Designing a minibinder against a STAS/SEC14 domain-containing protein

The target, a STAS/SEC14 domain-containing protein from Chloroflexota: MKSKWIEYKGKKIFYQDFSNNFFNDKAVIAELKEVQELILTQPENSTLVLSNFSNTEITSAVMPLLNESSKKTKSHIRKTAVVGVSGIKRTLGDLLSKITGQSLMYFNDENEAKDWLAQD

The starting minibinder: NEMKKFKKAIKKMIKIVKKAKKSGMPDDEIFNKLKSVYDEELGGKNTEWAHAAYMALNMTMNIIVDYGSFDKAIEFLELAAKI

This is the structural model for those sequences.
């Protein structure tokens, strides 16, 4: 599993590493299953998540599985920051963050994402 | 082109969500109707616009189900149609 726990400014953040998979849906799906299992072991409303999709396309084969996993894990997650999303998907992400009051936010810079997650 | 199909799909999704608000449509029926629009306009395509359309569909359902707000979902889709 590429994903790991990191410590940043005294906070424990789960780093979901989906990066550098390009169109390799099988690699994304495999990582997603492992990440889901780990998050489900965490206390309710406890986990700070940084998701990295750099150099990875979220395809029509992957998207339903991401949605299903998100529904299963949502109650365990406190905040999510996303990096590595650009173009139209980033624009949609920014709109979602604005509409929903920013419990999930998109960033260009990983350090900004970690700073935001560490704010509490 | 794919951008035009994306915007067409989003506009159809707006109509569905507005109808769902008025009728009290169940969440599963809303999803299936939104998915049918995606399938018709962009289904099976492995393009940035097709992936964005499916992402917008899922974001719409998250707003309806998790935030309990048809109005916010409609606002989201109306902004997405202007991309």
């Amino acid at each position: 599993m590429k994903s790991k726990w990191i410590e940043y400014k005294g906070k424990k953040i789960f780093y979901q590493d989906f990066s550098n998979n390009f169109f390799n849906d099988k690699a994304v799906i495999a990582e997603l299953k492992e990440v889901q299992e780990l998050i489900l072991t965490q206390p309710e409303n406890s986990t700070l998540v940084l998701s990295n999709f750099s150099n990875t396309e979220i395809t029509s084969a992957v998207m339903p599985l991401l949605n299903e996993s998100s529904k299963k894990t949502k109650s365990h997650i406190r905040k999510t920051a996303v990096v590595g999303v650009s173009g139209i998907k980033r624009t949609l992400g920014d709109l979602l963050s604005k509409i929903t009051g920013q419990s999930l936010m998109y960033f260009n810079d990983e350090n900004e994402a970690k700073d935001w997650l560490a704010q509490d | 082109n794919e951008m035009k199909k994306f915007k067409k799909a989003i506009k159809k999704m707006i109509k569905i969500v507005k109808k769902a608000k008025k009728s009290g449509m169940p969440d599963d029926e809303i999803f299936n109707k939104l998915k049918s629009v995606y399938d018709e306009e962009l289904g099976g395509k492995n393009t940035e616009w097709a992936h964005a359309a499916y992402m917008a569909l899922n974001m719409t359902m998250n707003i309806i189900v998790d935030y309990g707000s048809f109005d916010k979902a409609i606002e989201f889709l109306e902004l997405a149609a202007k991309i």

All structures here are computed, and every verdict on binding is a prediction drawn from them rather than a measurement.

1. In this binder, K45R+A52F+M55L+I83V is predicted to reduce binding sharply. No reliable pose emerges. In the starting design, binder Ala52 sits against target Ile88, and binder Met55 against target Met63, Lys89 and Leu92. A phenylalanine ring may not fit where alanine's methyl group does, though any of the swaps could contribute. The starting design remains the incumbent, the best so far.

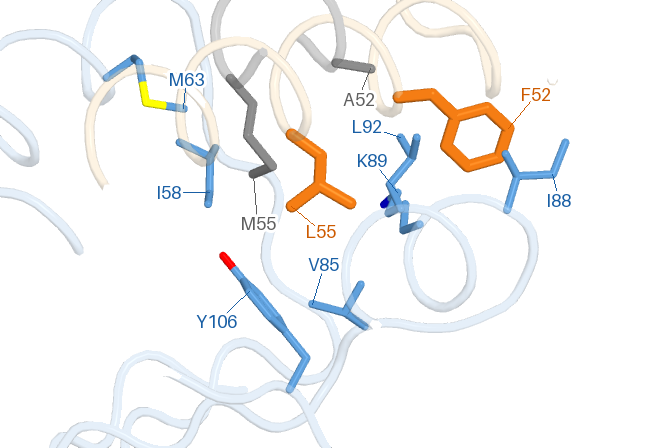
M55L and A52F near target Met63, Ile88, Lys89 and Leu92, with old side chains gray, new ones orange and target residues blue. Throughout, dashed lines are the polar contacts of just the one model drawn; some don't hold up in repeat predictions, and the text doesn't count them.

2. Flag on N46S+E48Q+W49Y+F76I: a predicted affinity loss. The binder's Gln48 and Tyr49 both keep hold of target Ile88, while its loop residue 46 moves from target Phe23 to Thr59 and Ser60. On helix 4, isoleucine at 76 gains target Thr100 but misses Leu92 and Leu95, which the phenylalanine covers. Thinner hydrophobic packing is one plausible cause; binder His51 also loses its hydrogen bond to target Glu57.

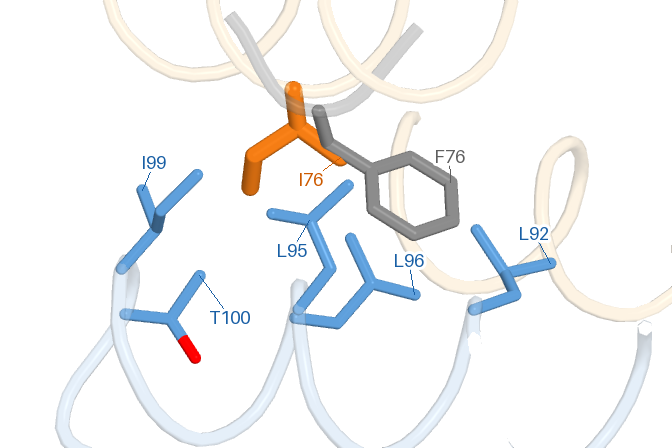
F76I beside target Leu92, Leu95, Leu96, Ile99 and Thr100.

3. Binding to the target under H51M+D66V+L79I is predicted to be preserved. On helix 3, methionine gives up His51's hydrogen bonds to target Glu57 and the Ile58 backbone, and merely rests on Glu57. Binder Val66 trades a salt bridge with target Lys74 for packing on Ser70, Lys71 and Lys74, and binder Ile79 still meets target Leu95. Those polar bonds appear dispensable, unless the swaps offset one another. The incumbent stays.

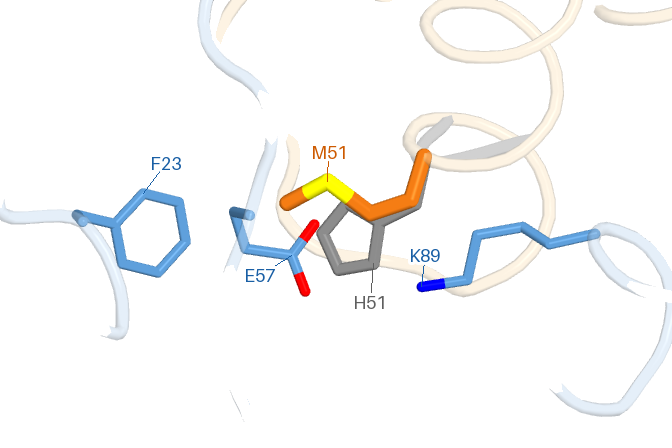
H51M near target Phe23, Glu57 and Lys89, with the old binder overlaid on the new pose.

4. In this binder, H51W+A52L+M55R+L79I is expected to reduce binding greatly. The complex cannot be modelled with confidence. L79I is tolerated in variant 3, so suspicion falls on helix 3, where three side chains grow at once. Arginine at 55 would also bring a positive charge toward target Lys89.

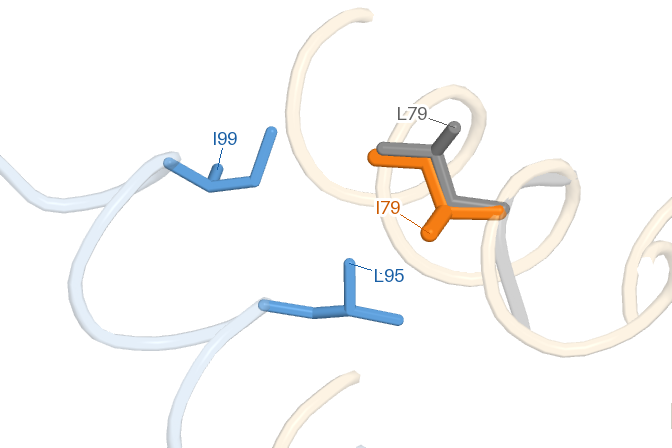
L79I near target Leu95 and Ile99, with the variant overlaid on the earlier design's pose.

5. Flag on I83L: a predicted no-op for affinity. The binder's last residue keeps its contacts with target Thr91 and Leu92 and lets go of Ile88. Either branched hydrophobic side chain seems adequate here, and the swap is not adopted.

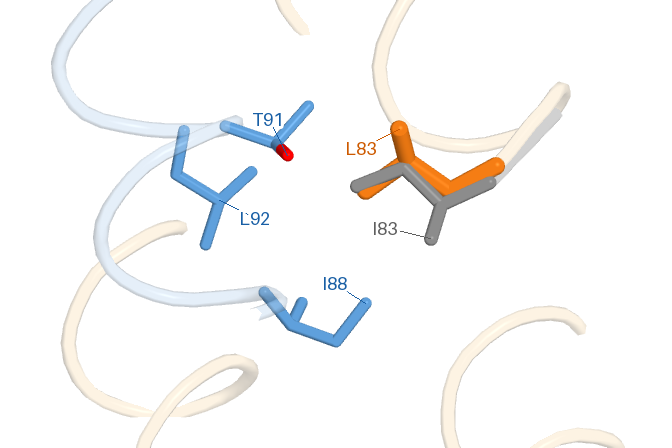
I83L beside target Ile88, Thr91 and Leu92.

6. Binding to the target under M55E is computed to be about unchanged. Glutamate in this helix 3 position loses methionine's packing on target Met63 and Leu92, retaining only Lys89. The contacts do not explain why that costs so little, although a nearby positive charge may help accommodate the acid. Met55 stays in the incumbent.

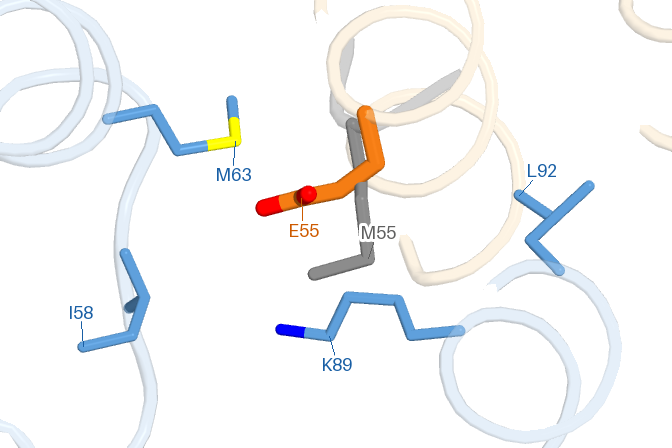
M55E among target Ile58, Met63, Lys89 and Leu92.

7. In this binder, K72N makes no real difference to predicted binding. Lysine and asparagine both lean on target Ile99 from helix 4, so the contact appears to need neither length nor charge. The incumbent is retained.

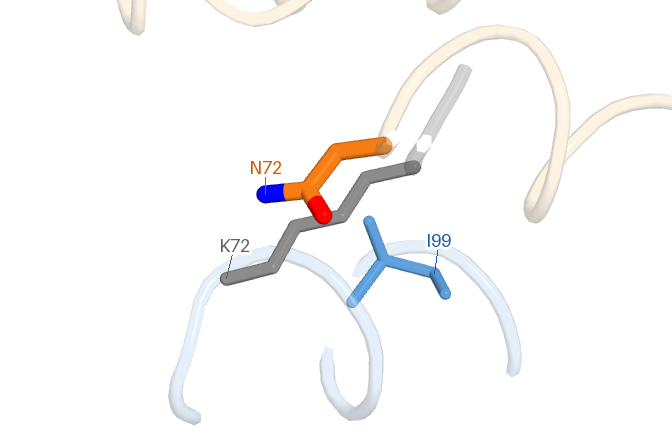
K72N next to target Ile99.

8. Flag on H51D+M55N+K72M: an expected affinity loss. Binder Asp51 forfeits the histidine's contacts and puts a negative charge near target Glu57. Binder Asn55 loses target Met63 and Leu92, while binder Met72 adds target Thr100. Since variant 6 tolerates the same lost packing at 55, the aspartate is the likelier culprit, though it is not tested alone.

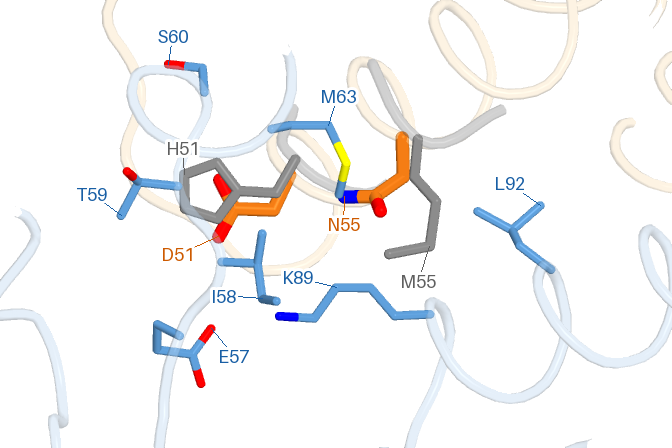
H51D and M55N near target Glu57, Met63, Lys89 and Leu92.

9. Binding to the target under Y67R is predicted to hold steady. From helix 3, arginine does both of tyrosine's jobs, packing on target Thr100 and hydrogen bonding to its backbone. An aromatic ring therefore seems optional, but with no gain the incumbent keeps Tyr67.

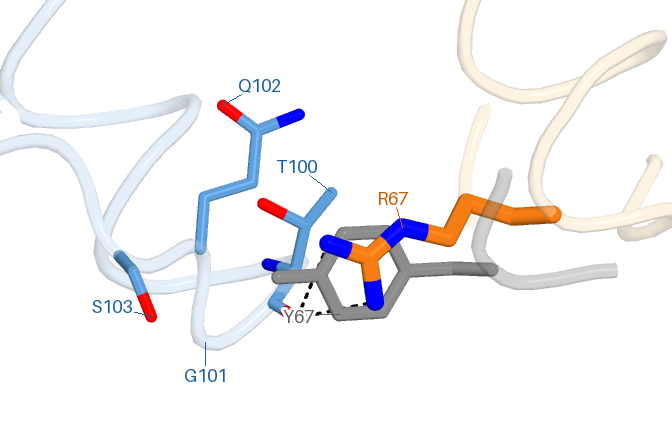
Y67R beside target Thr100, Gly101, Gln102 and Ser103.

10. In this binder, N62D boosts predicted binding. On helix 3, asparagine only grazes target Asn67, whereas aspartate forms a salt bridge with target Lys74. The two side chains are nearly the same size, so the charge probably matters, suiting a target helix that carries both Lys71 and Lys74. Binder His51 also shifts from target Glu57 toward Met63 and Lys89. This variant becomes the incumbent.

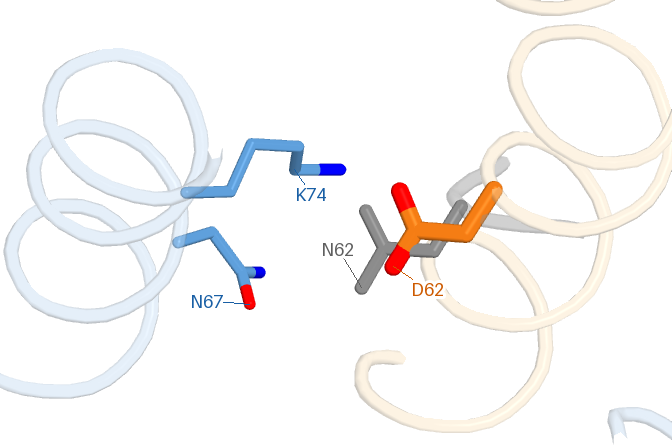
N62D with target Asn67 and Lys74.

11. Flag on K45Q+E48D+A52K+Y54N: a large predicted affinity loss. There is no dependable pose to inspect. Lysine at binder position 52 would put a long, charged chain against hydrophobic target Ile88, and asparagine at 54 removes the ring that covers target Met63 and Pro64. Either could be damaging. Every enlargement of Ala52 so far accompanies a collapse, always alongside other swaps.

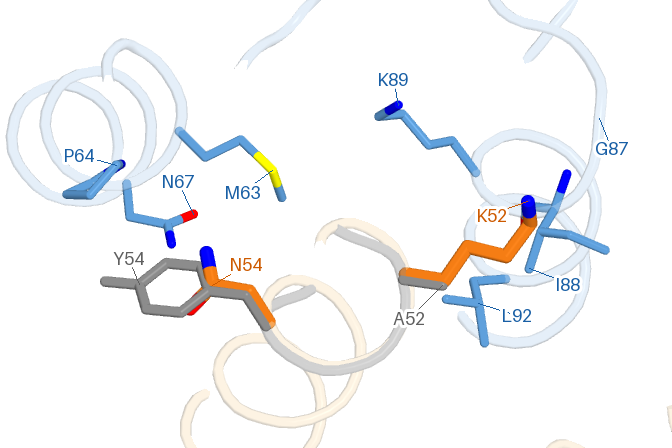
A52K and Y54N near target Met63, Pro64, Ile88 and Lys89, with the variant overlaid on the earlier design's pose.

12. Binding to the target under K45S+H51N+N58L is predicted to be improved. Binder Ser45 loses a faint contact with target Ser60, and binder Asn51 sheds the histidine's hydrogen bonds, touching only target Met63. Binder Leu58 packs on Met63 too, where the asparagine lay against target Asn67. Meanwhile, binder Met55 and Ala56 settle onto target Leu92. Better hydrophobic packing may outweigh the lost polar bonds, which include the salt bridge from binder Asp62 to target Lys74. All three swaps enter the incumbent.

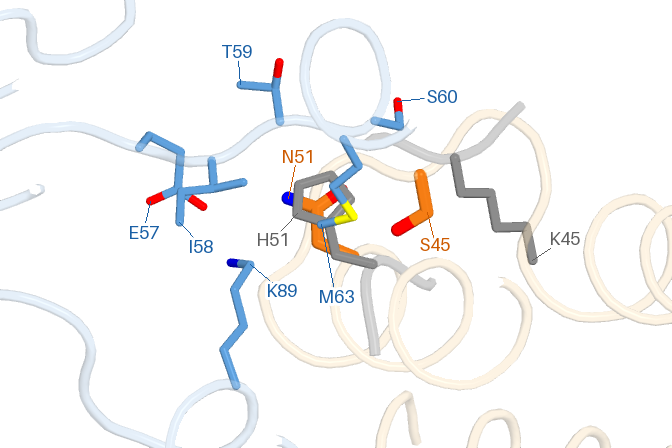
H51N and K45S near target Glu57, Ser60, Met63 and Lys89.

13. In this binder, N51D+Y54I+M59V+F76M is computed to reduce binding severely. Binder Asp51 gains a salt bridge to target Lys89, but sits near Glu57 and leaves Met63. Binder Ile54 loses target Ser60, and binder Val59 loses target Leu92. At 76, methionine only brushes target Leu95 and Ile99, where phenylalanine also covers Leu92 and Leu96. The erosion of hydrophobic contact probably matters, though the blame cannot be divided.

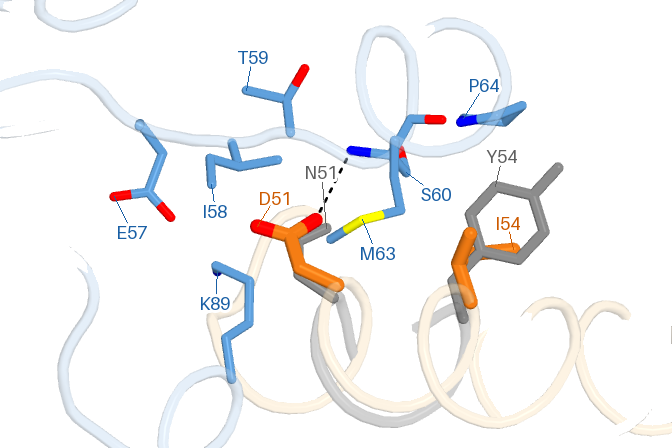
N51D and Y54I near target Glu57, Ser60, Met63, Pro64 and Lys89.

14. Flag on A52G: no expected change in affinity. Without the methyl group, the binder only skims target Ile88 and Leu92 at this spot. Set against the larger residues in variants 1, 4 and 11, this suggests that smallness matters more here than the contact itself. The incumbent keeps alanine.

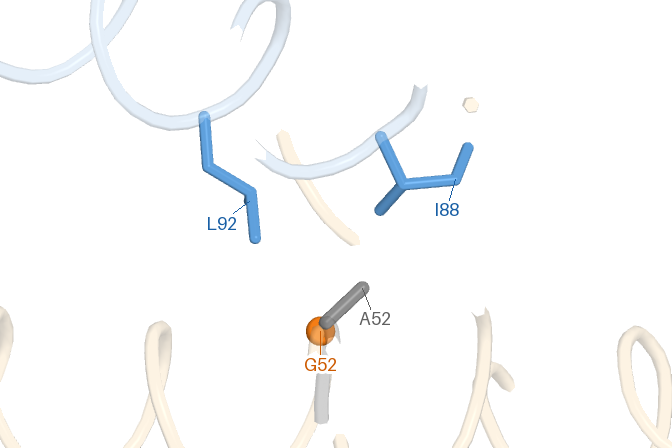
A52G opposite target Ile88 and Leu92.

15. Binding to the target under Y38L+E48H+I63E+Y67W is predicted to be badly impaired. The binder shifts its pose. Its His48 lacks glutamate's hydrogen bond to the target Ile88 backbone, its Glu63 leaves target Leu96 for Thr100, and its Trp67 moves from target Thr100 to Ser103. Binder Leu38 makes no lasting contact, and packing on target Met63 and Pro64 thins. New salt bridges from binder Asp27 and Asp28 to target Lys71 apparently cannot make up for these losses.

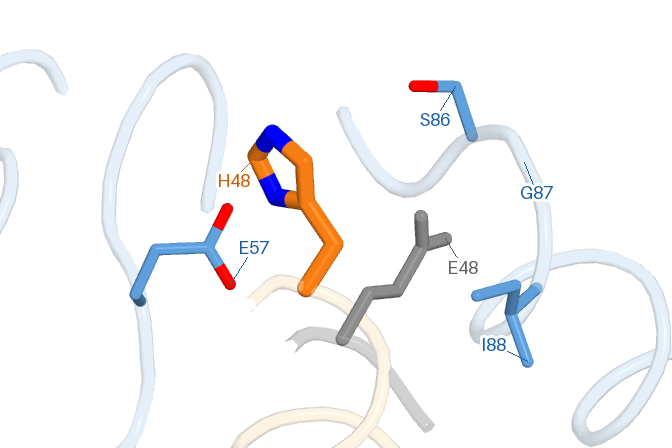
E48H beside target Glu57, Ser86, Gly87 and Ile88.

16. In this binder, E48D+A52G+D66G+E75L leaves predicted binding much as it is. Binder Asp48 keeps the hydrogen bond to the target Ile88 backbone and adds a salt bridge with Lys89, so E48D alone is unlikely to explain variant 11. Binder Gly52 again makes only light contact, Gly66 gives up a salt bridge to target Lys71, and Leu75 lies on target Ile99 as the glutamate does. None is carried forward.

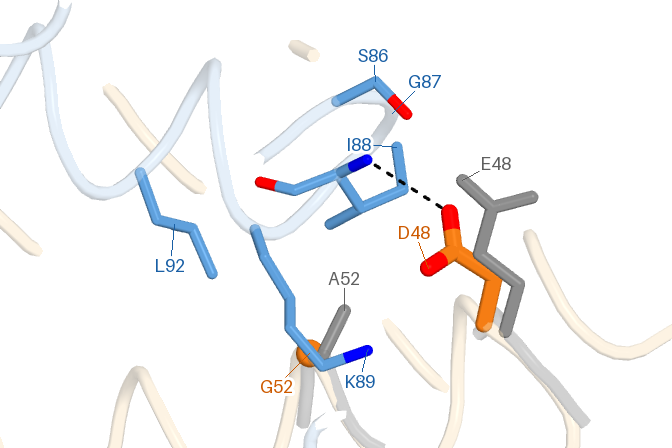
E48D and A52G near target Ile88, Lys89 and Leu92.

17. Flag on E48L+E75Q+A80R: a steep fall in predicted affinity. No convincing pose is found. A leucine side chain at binder position 48 cannot hydrogen bond to the target Ile88 backbone, and arginine at 80 puts bulk and charge where alanine just reaches target Leu92 and Leu95. Both are stronger suspects than the mild swap at 75.

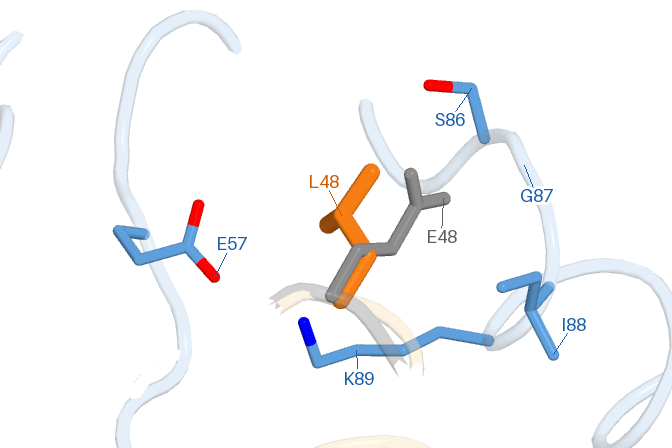
E48L near target Gly87, Ile88 and Lys89, with the variant overlaid on the earlier design's pose.

18. Binding to the target under K4E+F6Y+N51E+V65E is expected to be improved. Binder Glu51 keeps target Met63 and adds packing and a salt bridge with Lys89, despite lying near Glu57. Charge repulsion alone therefore cannot explain the Asp51 variants; glutamate's extra length may let it serve both Met63 and Lys89. Binder Glu65 pairs with target Lys71, where valine has no stable contact. On helix 1, Glu4 stays clear of the target and Tyr6 grazes its Leu92. The salt bridges plausibly drive the gain, and all four swaps join the incumbent.

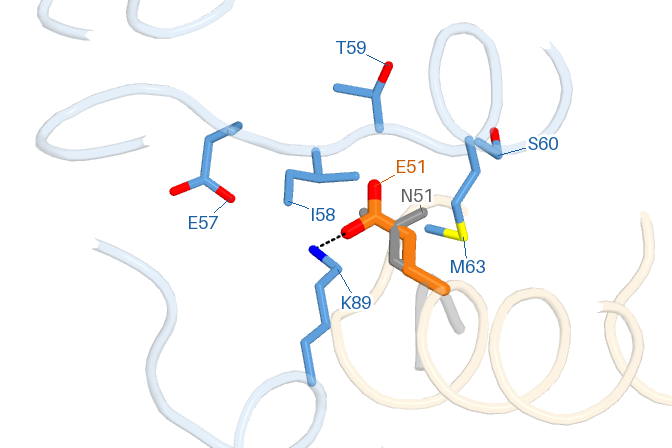
N51E among target Glu57, Ser60, Met63 and Lys89.

19. In this binder, E48Y+M59K+E65W is predicted to reduce binding heavily. Binder Tyr48 retains the packing and backbone hydrogen bond at target Ile88. Binder Lys59 gains a hydrogen bond to target Asn67, but loses Leu92 and brings a charge beside Leu96. Binder Trp65 gives up the salt bridge to target Lys71, and binder Glu51 and Tyr54 slip off target Met63. Disturbed hydrophobic packing and the lost charge pair are both plausible causes.

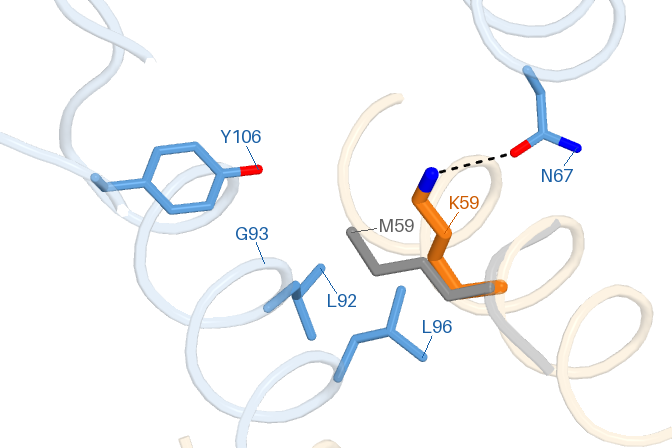
M59K near target Asn67, Leu92 and Leu96.

The best design is variant 18, with far better predicted binding than the start and a confidently modelled interface. Relative to the start, it carries K4E+F6Y+K45S+H51E+N58L+N62D+V65E.

Its sequence: NEMEKYKKAIKKMIKIVKKAKKSGMPDDEIFNKLKSVYDEELGGSNTEWAEAAYMALLMTMDIIEDYGSFDKAIEFLELAAKI

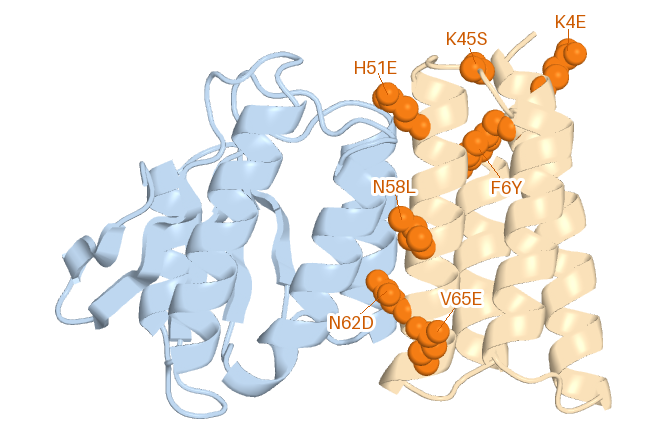
The whole final complex, with the target pale blue, the binder pale orange and side chains that differ from the start as orange spheres.

The predictions favor a binder whose helices 3 and 4 cover the target's hydrophobic surface. Binder Met59, Ile63 and Phe76 share target Leu92, Leu95, Leu96 and Ile99, while binder Tyr54 and Leu58 cover target Met63, with the tyrosine also on Pro64. Large nonpolar or aromatic side chains seem to suit these positions: every variant that replaces Tyr54, Met59, Ile63 or Phe76 fares worse, though always with other swaps present.

Around that surface, the predictions favor acids facing the target's lysines. In the final model, binder Glu51 pairs with target Lys89, and binder Asp62 and Glu65 with target Lys71; only N62D shows a gain in isolation. Binder position 48 does best as glutamate or aspartate, hydrogen bonded to the target Ile88 backbone, and position 52 as alanine or glycine. Positions 55, 66, 67, 72, 75, 79 and 83 each accept some substitution.

The predictions argue against bulk at binder position 52, aspartate at 51, and shortened or charged side chains facing target Leu96, and they raise doubts about a large charged residue at binder position 80.